Two prolines sit side by side in a loop at the heart of this site, and the first of them is its most distinctive feature: a rigid, greasy knob that offers a binder shape and hydrophobic surface but no charge. The target is a bacterial antibiotic biosynthesis monooxygenase, or one domain of it, and the binder is a nanobody. Every structure and every change in binding described here is computed by a prediction model, not measured in a lab, so whether any of these designs really binds is unknown. Residues are numbered sequentially along each chain shown.

Target sequence: MSYGLQVTLEAKDGRQEDLAQFLRDSLTPVLGEPGTTTWYSYRITDSLFGIYDTFPDEAARDAHLSGEVATALQGAAGEFLAGPPTVRKVDIIAAKAAG

Starting nanobody, the first baseline: EVQLQASGGGFVQPGGSLRLSCAASGYTLSDVSIGWFRQAPGKEREFVSAILVNLNGATYYADSVKGRFTISRDNSKNTVYLQMNSLRAEDTATYYCAPEELFIRPRRRENEGYWGQGTQVTVSS

Predicted starting complex, target first:
């Protein structure tokens, strides 16, 4: 059973592409996180974005929640947000991964 | 079945202070991210401040209130507070507290039935 995070982000008017670029740039530090098994960042509407990622255990998930991307969302990248992010811990019931 | 109740509003002069409270019945607030929102007459509801349970208990503030408002959590009282200092006329609004489910949706009208009565803050000379 894998552990996951579901994150939703809303960009300020006029900052949508800044938030998109932040999410694009965030792949680099995430690739350096051995405990982050999969990581997707995505756009839902013009101003609404998300991150979905998975971890082998709670310790790995907690490490990610205090990692470089999470720190940036509290700091400089937080200025792109119209309001607080939502951050939900999920227990993954079933998953299919490409081979 | 879950009710959030905002209280502590009132009349205050510019430069004054108020502390708003958000209390819950039906569940424990220490497990829930809570945000404050406000709506002035003729305006859309806007984000004010939030305190998360994830991201190491991160706090967020709208640019218009940074440095003047402080959000905090007292788990022993099952209450989230918004300390409002250096109040200005433009802070006049009805203030609401809301759980994380409403954070992204304050701009989406389909969620208007989830908002409670709020507490009125009036800043006037």
């Amino acid at each position: 059973m894998s552990y996951g995070l579901q994150v939703t982000l809303e960009a300020k008017d006029g900052r949508q592409e800044d938030l998109a670029q932040f999410l694009r740039d965030s792949l680099t530090p995430v690739l350096g996180e051995p405990g982050t098994t999969t990581w997707y960042s995505y756009r839902i509407t013009d101003s609404l974005f998300g991150i979905y990622d998975t971890f082998p255990d709670e310790a790995a998930r907690d490490a990610h929640l205090s990692g470089e991307v999470a720190t940036a969302l509290q700091g400089a990248a937080g200025e792109f947000l119209a309001g607080p992010p939502t951050v939900r811990k999920v227990d993954i019931i079933a998953a299919k991964a490409a081979g | 079945e879950v009710q959030l109740q905002a209280s502590g509003g009132g009349f205050v002069q510019p430069g004054g202070s108020l502390r708003l409270s958000c209390a819950a019945s039906g569940y424990t607030l220490s497990d829930v991210s809570i945000g404050w929102f406000r709506q002035a007459p003729g305006k859309e509801r806007e984000f004010v401040s939030a305190i998360l349970v994830n991201l190491n208990g991160a706090t967020y503030y709208a640019d218009s209130v940074k440095g003047r408002f402080t959000i905090s959590r007292d788990n022993s009282k099952n209450t989230v507070y918004l300390q409002m200092n250096s109040l200005r006329a433009e802070d006049t609004a009805t203030y609401y507290c809301a759980p994380e489910e409403l954070f992204i949706r304050p701009r989406r009208r389909e969620n208007e039935g989830y908002w409670g009565q709020g507490t009125q803050v009036t800043v006037s000379s």

The proline knob is the target's P84. In the starting model the binder's F47, A50, Y60 and F103 gather around it. To one side runs a target strand, T86 to K89, met by the binder's E100 and E101 from CDR3 and by N54 and L55 from CDR2. Further off lie the target's T8 and acidic E10, near the binder's I104 and R107, and the helix residue Q74, near the binder's A58.

What happens when R107->E reverses a charge in CDR3? The substitution is predicted to be neutral, and the baseline stays as it is. R107 forms a salt bridge with the target's E10, while E107 finds no steady partner. Since losing that pair costs nothing visible, it probably contributes little to the modelled binding.

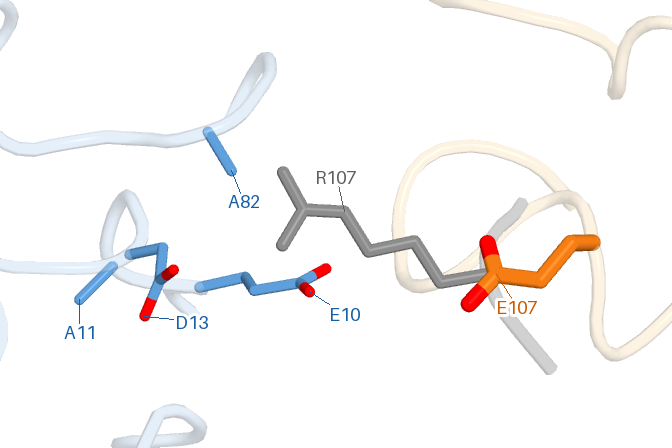
Close-up of R107->E near the target's E10, A11, D13 and A82, with the old side chain gray, the new one orange and the target's residues blue. These views use one predicted model apiece and draw its polar contacts as dashes; the discussion ignores those that don't recur across predictions.

What does the opposite reversal, E101->R, do elsewhere in CDR3? No clear change in affinity is expected, so the baseline is kept. E101 pairs with the target's R88; R101 has the same charge as R88 and hardly meets it. The backbone of the binder's R105 gains a hydrogen bond to E10, which may make up for the lost salt bridge.

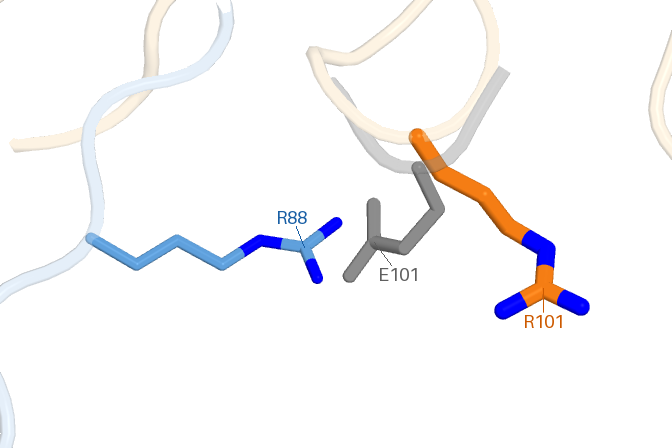
Close-up of E101->R beside the target's R88.

Can bulk and charge be redistributed in one step, with L52->W in CDR2 and E100->Y and F103->R in CDR3? This triple mutant is predicted to impair binding severely, and none of it is carried forward. In the baseline L52 rests on P85, E100 touches T86 and hydrogen-bonds to the backbone of V87, and F103 covers P84 and T86. The model cannot place the three replacements reliably, so the blame can't be divided among them.

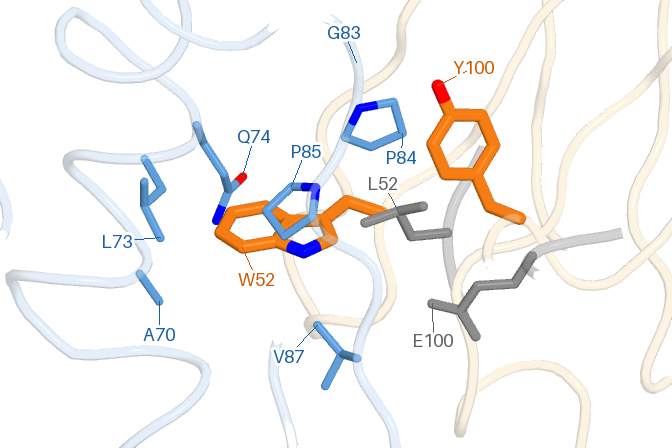
Close-up of L52->W and E100->Y, with the target's A70, L73, Q74, G83, P84, P85 and V87.

How does CDR3 respond to I104->L, a swap between two greasy side chains of equal size? A predicted loss follows, and the baseline keeps its isoleucine. I104 touches the target's T8 and T86, whereas L104 keeps only T8. The different branching of leucine seems to fit this spot less well.

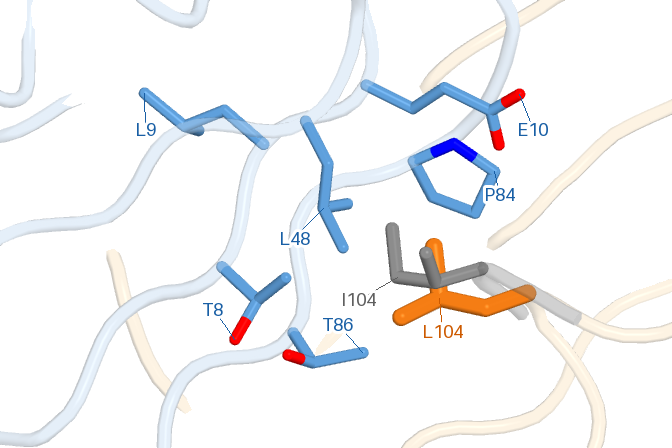
Close-up of I104->L with the target's T8, L9, E10, L48, P84 and T86.

What if the acid at position 100 becomes a base, E100->K? The substitution is computed to be strongly unfavorable, and it is dropped. E100 lies against T86 and its side chain hydrogen-bonds to the backbone of V87; K100 has no dependable position at all. A likely reason is charge, because the target's R88 and K89 are close by and a lysine would add a third positive group.

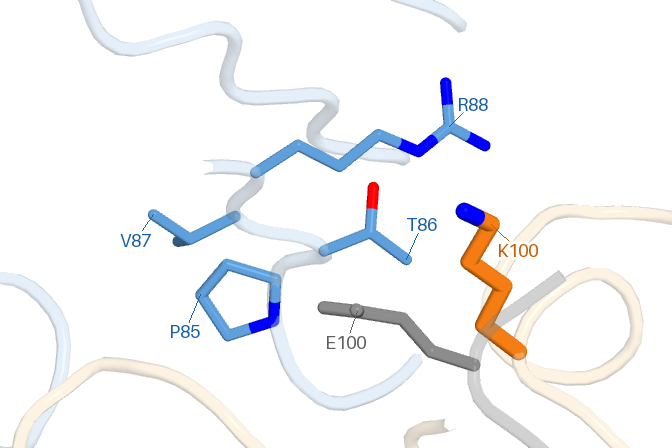
Close-up of E100->K with the target's P85, T86, V87 and R88.

And what if a small CDR2 side chain grows, A58->I? This one is predicted to be beneficial, and the mutant becomes the new baseline. A58 touches Q74, while I58 lies on the target's L65. The whole pose shifts: L52 trades P85 for V87, L55 adds L65 and K89, and N54 loses its contacts with V87, including a hydrogen bond. The larger hydrophobic surface over L65 plausibly accounts for the gain, though the shift makes it hard to credit one contact.

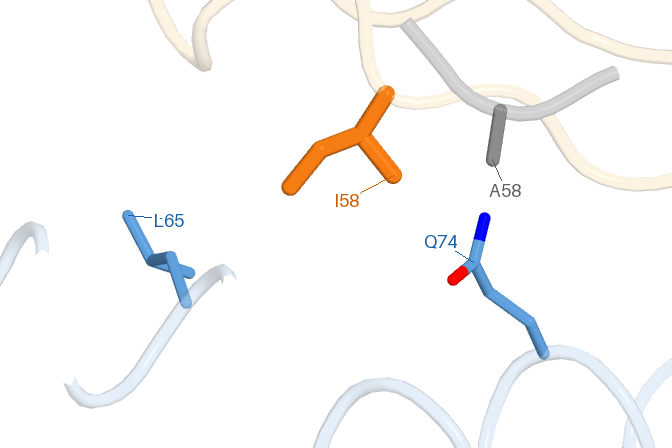
Close-up of A58->I with the target's L65 and Q74.

Does I104->L fare differently now that I58 is in place? It is expected to reduce affinity, this time by a large margin, so I104 stays. In the shifted baseline I104 reaches T8, E10 and L48, a fuller set of neighbors than before. The model offers no trustworthy placement for L104, but a side chain with more contacts plausibly has more to lose.

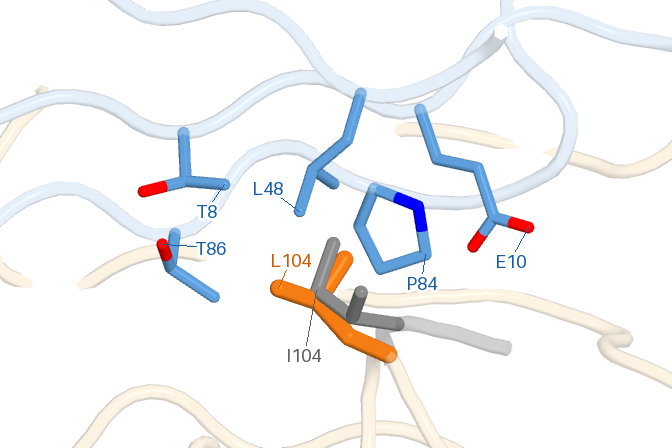
Close-up of I104->L in the I58 baseline, with the target's T8, E10, L48, P84 and T86.

Would a longer, more flexible side chain suit the same place, I104->M? Taken alone, the substitution is predicted to be highly deleterious, and the baseline is unchanged. I104 again gives up T8, E10 and L48, and M104 cannot be positioned with any certainty. Both side chains are hydrophobic, so greasiness alone doesn't explain the drop.

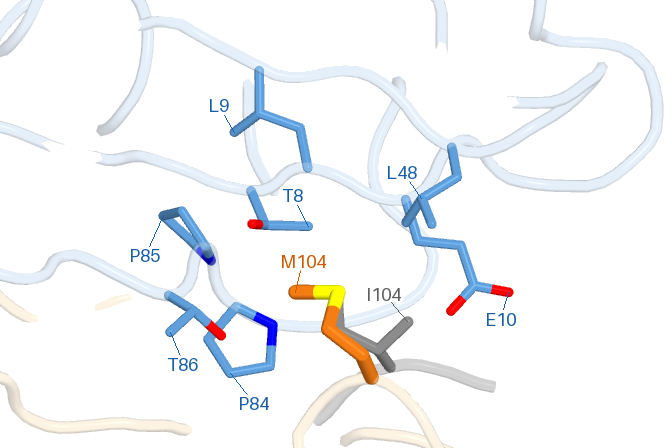
Close-up of I104->M with the target's T8, L9, E10, L48, P84, P85 and T86.

What if I104->M arrives together with L55->E in CDR2 and P106->R in CDR3? The triple mutant brings a predicted gain, and all three substitutions join I58 in the new baseline. L55 had lain on L65, V87 and K89; E55 instead forms a salt bridge with K89, although the target's acidic D62 is uncomfortably near. M104 keeps T8 but not E10 or L48, and position 106 has no steady target contact before or after. Elsewhere R105 reaches A82, and R108 exchanges a salt bridge with E10 for a hydrogen bond to the backbone of A82. The new charge pair at K89 may help, but the three changes are not separated here.

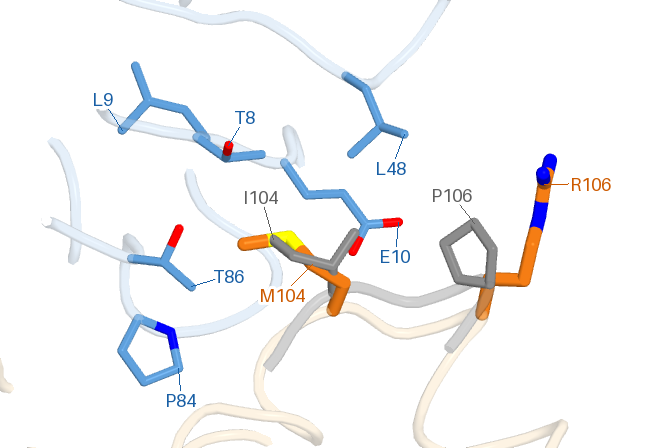
Close-up of I104->M and P106->R with the target's T8, L9, E10, L48, P84 and T86.

How does CDR3 take E100->Q, F103->Y and R105->F at once? Together they are computed to be very unfavorable, and the baseline holds. There, E100 touches T86 and pairs with R88, and F103 covers P84 and T86. R105 forms salt bridges with E10 and D13, and hydrogen-bonds through its side chain to the backbone of A11 and through its own backbone to E10. None of the replacements has a reliable position. Two of them remove a charge that has an opposite partner, which may matter, but the mutant can't show which change does the harm.

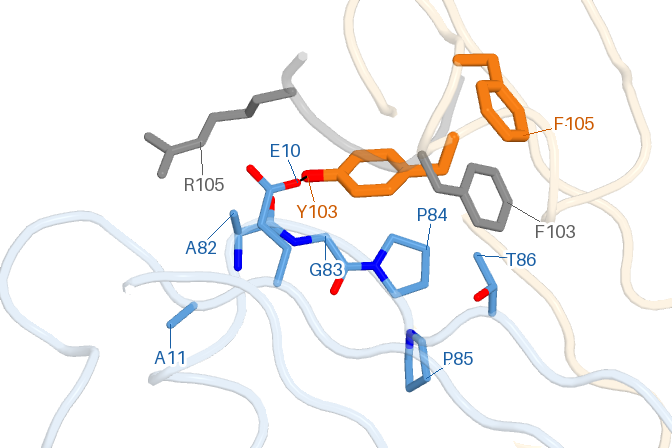
Close-up of F103->Y and R105->F with the target's E10, A11, A82, G83, P84, P85 and T86.

Is there room for another acid in CDR2, N56->E? The substitution is predicted to be neutral, and N56 remains. N56 has only loose contact with D62 and L65. E56 gains a salt bridge with K89 but sits close to D62, which is also negative, so attraction and repulsion may roughly cancel.

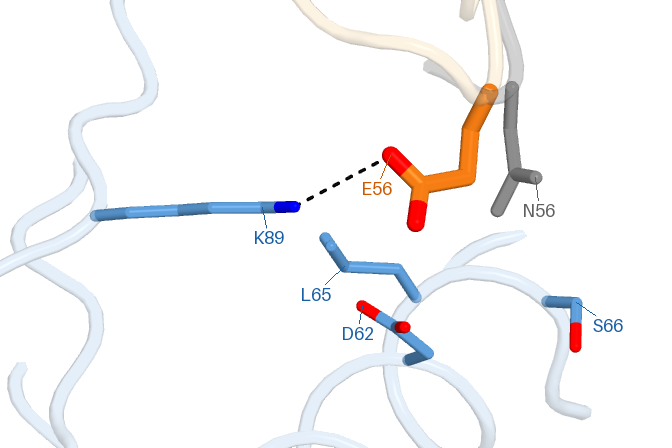
Close-up of N56->E with the target's D62, L65, S66 and K89.

What becomes of the CDR3 arginine at 108 when it is cut short, R108->S? A predicted loss results, and the arginine is retained. R108 hydrogen-bonds to the backbone of A82, and S108 makes no steady contact, presumably because it is too short to reach. The binder's I58 also loses its hold on L65, so the effect is not purely local.

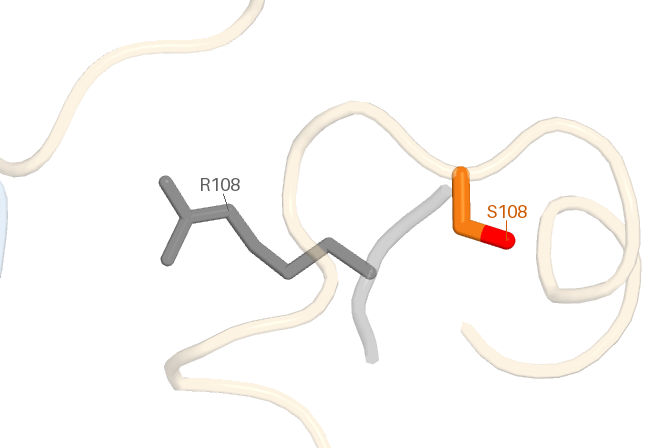
Close-up of R108->S, with the old binder laid onto the new pose and no target residue close enough to be drawn.

Can three charged positions be softened together, with E55->N in CDR2 and E100->N and R105->K in CDR3? This mutant is expected to reduce affinity greatly, and nothing is adopted from it. The baseline pairs E55 with K89, E100 with R88, and R105 with E10 and D13. The two asparagines give up their charge, while lysine keeps its own. The new side chains are not modelled well enough to say which matters most.

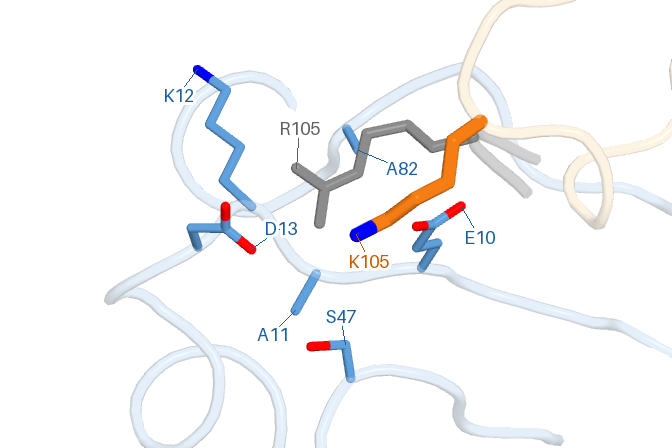
Close-up of R105->K with the target's E10, A11, K12, D13, S47 and A82.

How do smaller adjustments combine, A50->T and N56->P in CDR2 with E100->D in CDR3? They are predicted to impair binding badly, and the baseline stands. A50 sits against P84, N56 grazes D62 and L65, and E100 holds T86 and R88. Aspartate keeps the negative charge but is shorter, and threonine adds bulk beside the proline. Either could hurt; without a dependable pose, the contacts don't decide.

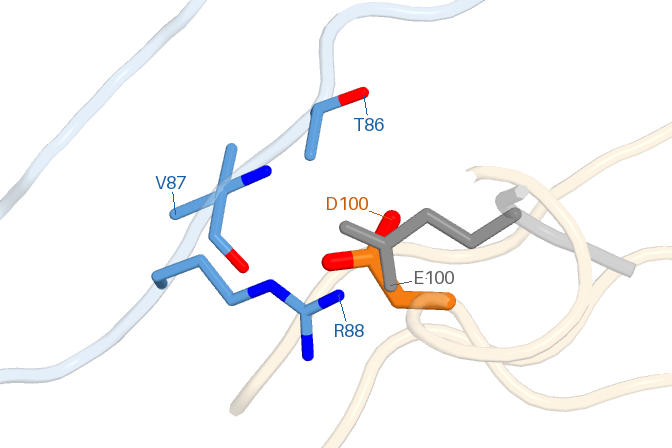
Close-up of E100->D with the target's T86, V87 and R88.

With the other changes in place, what does I58->A do? Little, it seems: the reversal is computed to be neither favorable nor unfavorable, and I58 is kept. I58 covers L65 and Q74, while A58 keeps only Q74. In exchange N54 regains V87, with a hydrogen bond to its backbone, and also meets K89, though the binder's F37 lets go of P84. These gains may offset the lost hydrophobic contact.

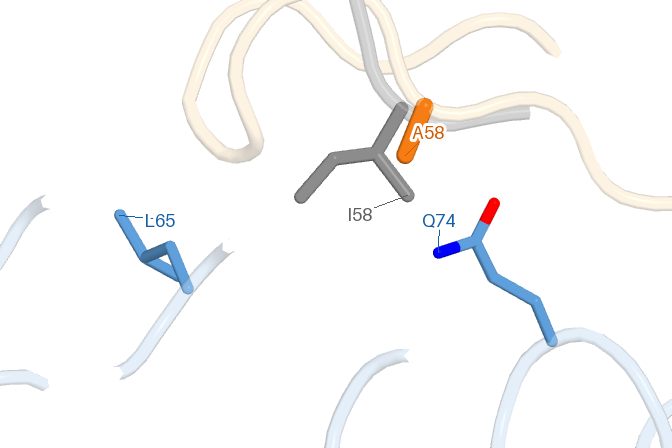
Close-up of I58->A with the target's L65 and Q74.

And if position 58 becomes larger still, I58->W? The substitution is predicted to be deleterious, and isoleucine stays in the baseline. W58 keeps L65 and Q74 and even adds A70. Yet F37 loses P84, and D63 loses a backbone hydrogen bond with G78. The indole is probably too bulky to fit without disturbing its surroundings.

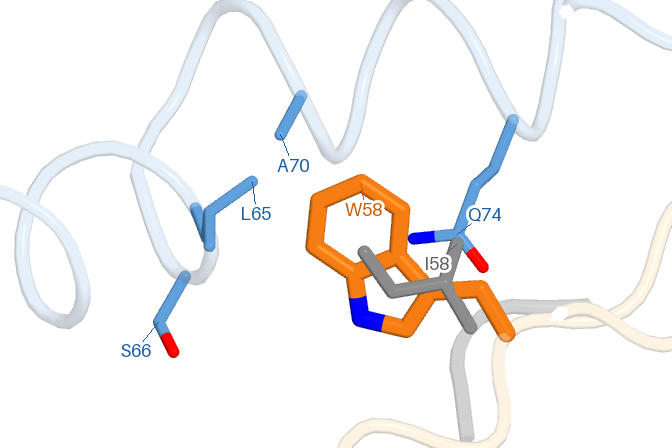
Close-up of I58->W with the target's L65, S66, A70 and Q74.

What follows from E55->P in CDR2 with F103->V and R105->S in CDR3? A large predicted loss, and all three are set aside. The baseline has E55 paired with K89, F103 spread over P84 and T86, and R105 engaged with E10, A11, D13 and A82. Proline and serine carry no charge, and valine is smaller than phenylalanine and not aromatic. Each could weaken its contact, but the model places none of them firmly.

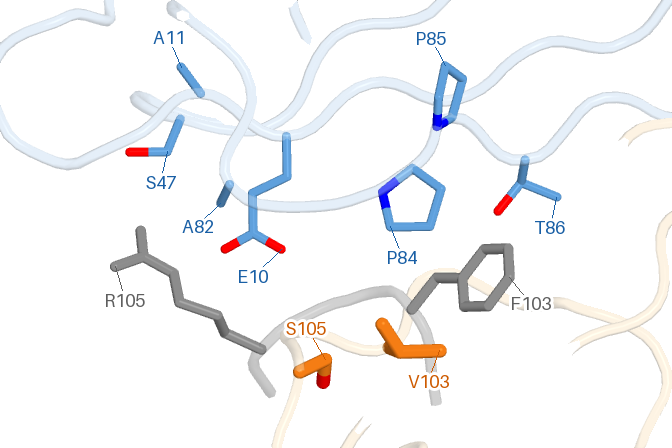
Close-up of F103->V and R105->S with the target's E10, A11, S47, A82, P84, P85 and T86.

Does a gentler mix do better, A50->V in CDR2 with F103->T and R105->K in CDR3? It is predicted to impair binding heavily, and the baseline is untouched. A50 and F103 both meet P84, and F103 also touches T86, while R105 serves the acidic patch. Threonine gives up most of phenylalanine's hydrophobic surface, a plausible cost, yet the uncertain placement leaves the shares of the three unresolved.

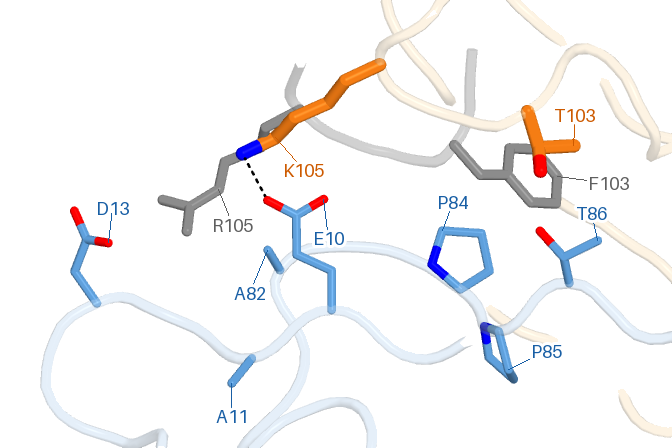
Close-up of F103->T and R105->K with the target's E10, A11, D13, A82, P84, P85 and T86.

The best design overall is therefore the baseline carrying A58->I, L55->E, I104->M and P106->R. Its predicted gain over the starting nanobody is large, though the model is only moderately confident in the interface.

Best design: EVQLQASGGGFVQPGGSLRLSCAASGYTLSDVSIGWFRQAPGKEREFVSAILVNENGITYYADSVKGRFTISRDNSKNTVYLQMNSLRAEDTATYYCAPEELFMRRRRRENEGYWGQGTQVTVSS

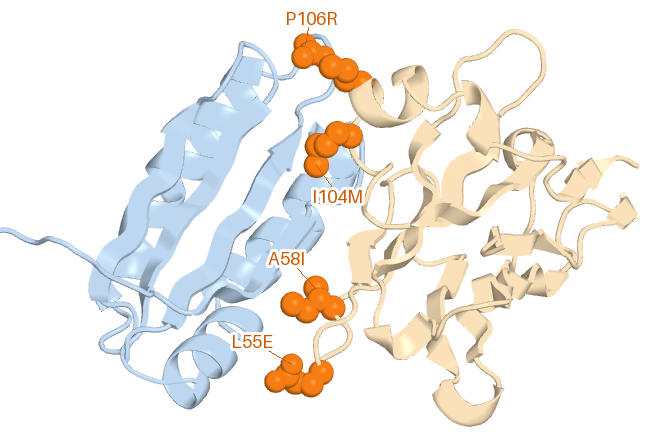
The whole complex, target pale blue and binder pale orange, with the side chains that differ from the start as orange spheres.

What, then, does this target want from a binder? Around P84, the predictions favor a compact hydrophobic cradle: F37, F47, A50 and F103 all meet it in the best model. Changes at A50 and F103 always accompany large predicted losses, but always in company, so keeping them is prudent rather than proven. Beside R88, position 100 wants glutamate. Lysine fails there on its own, and tyrosine, glutamine, asparagine and aspartate appear only in failing combinations.

Toward E10 and D13, a long basic side chain at 105 looks valuable, though its replacements are never tested alone. R108 has clearer support, since shortening it by itself brings a loss. Not every charge pair counts, however: the salt bridges of R107 and E101 in the starting design can go at no visible cost.

Over L65 and Q74, position 58 favors a modest side chain. Isoleucine helps in the starting design, alanine does equally well later, and tryptophan is too much. Near K89 an acid at 55 is compatible with the best design, but D62 is close, and a second acid at 56 adds nothing. Position 104 calls for most care: leucine loses in both settings tried, and methionine loses alone yet belongs to the winning trio. The predictions favor judging that residue together with its neighbors, and avoiding positive charge at 100 and excess bulk at 58.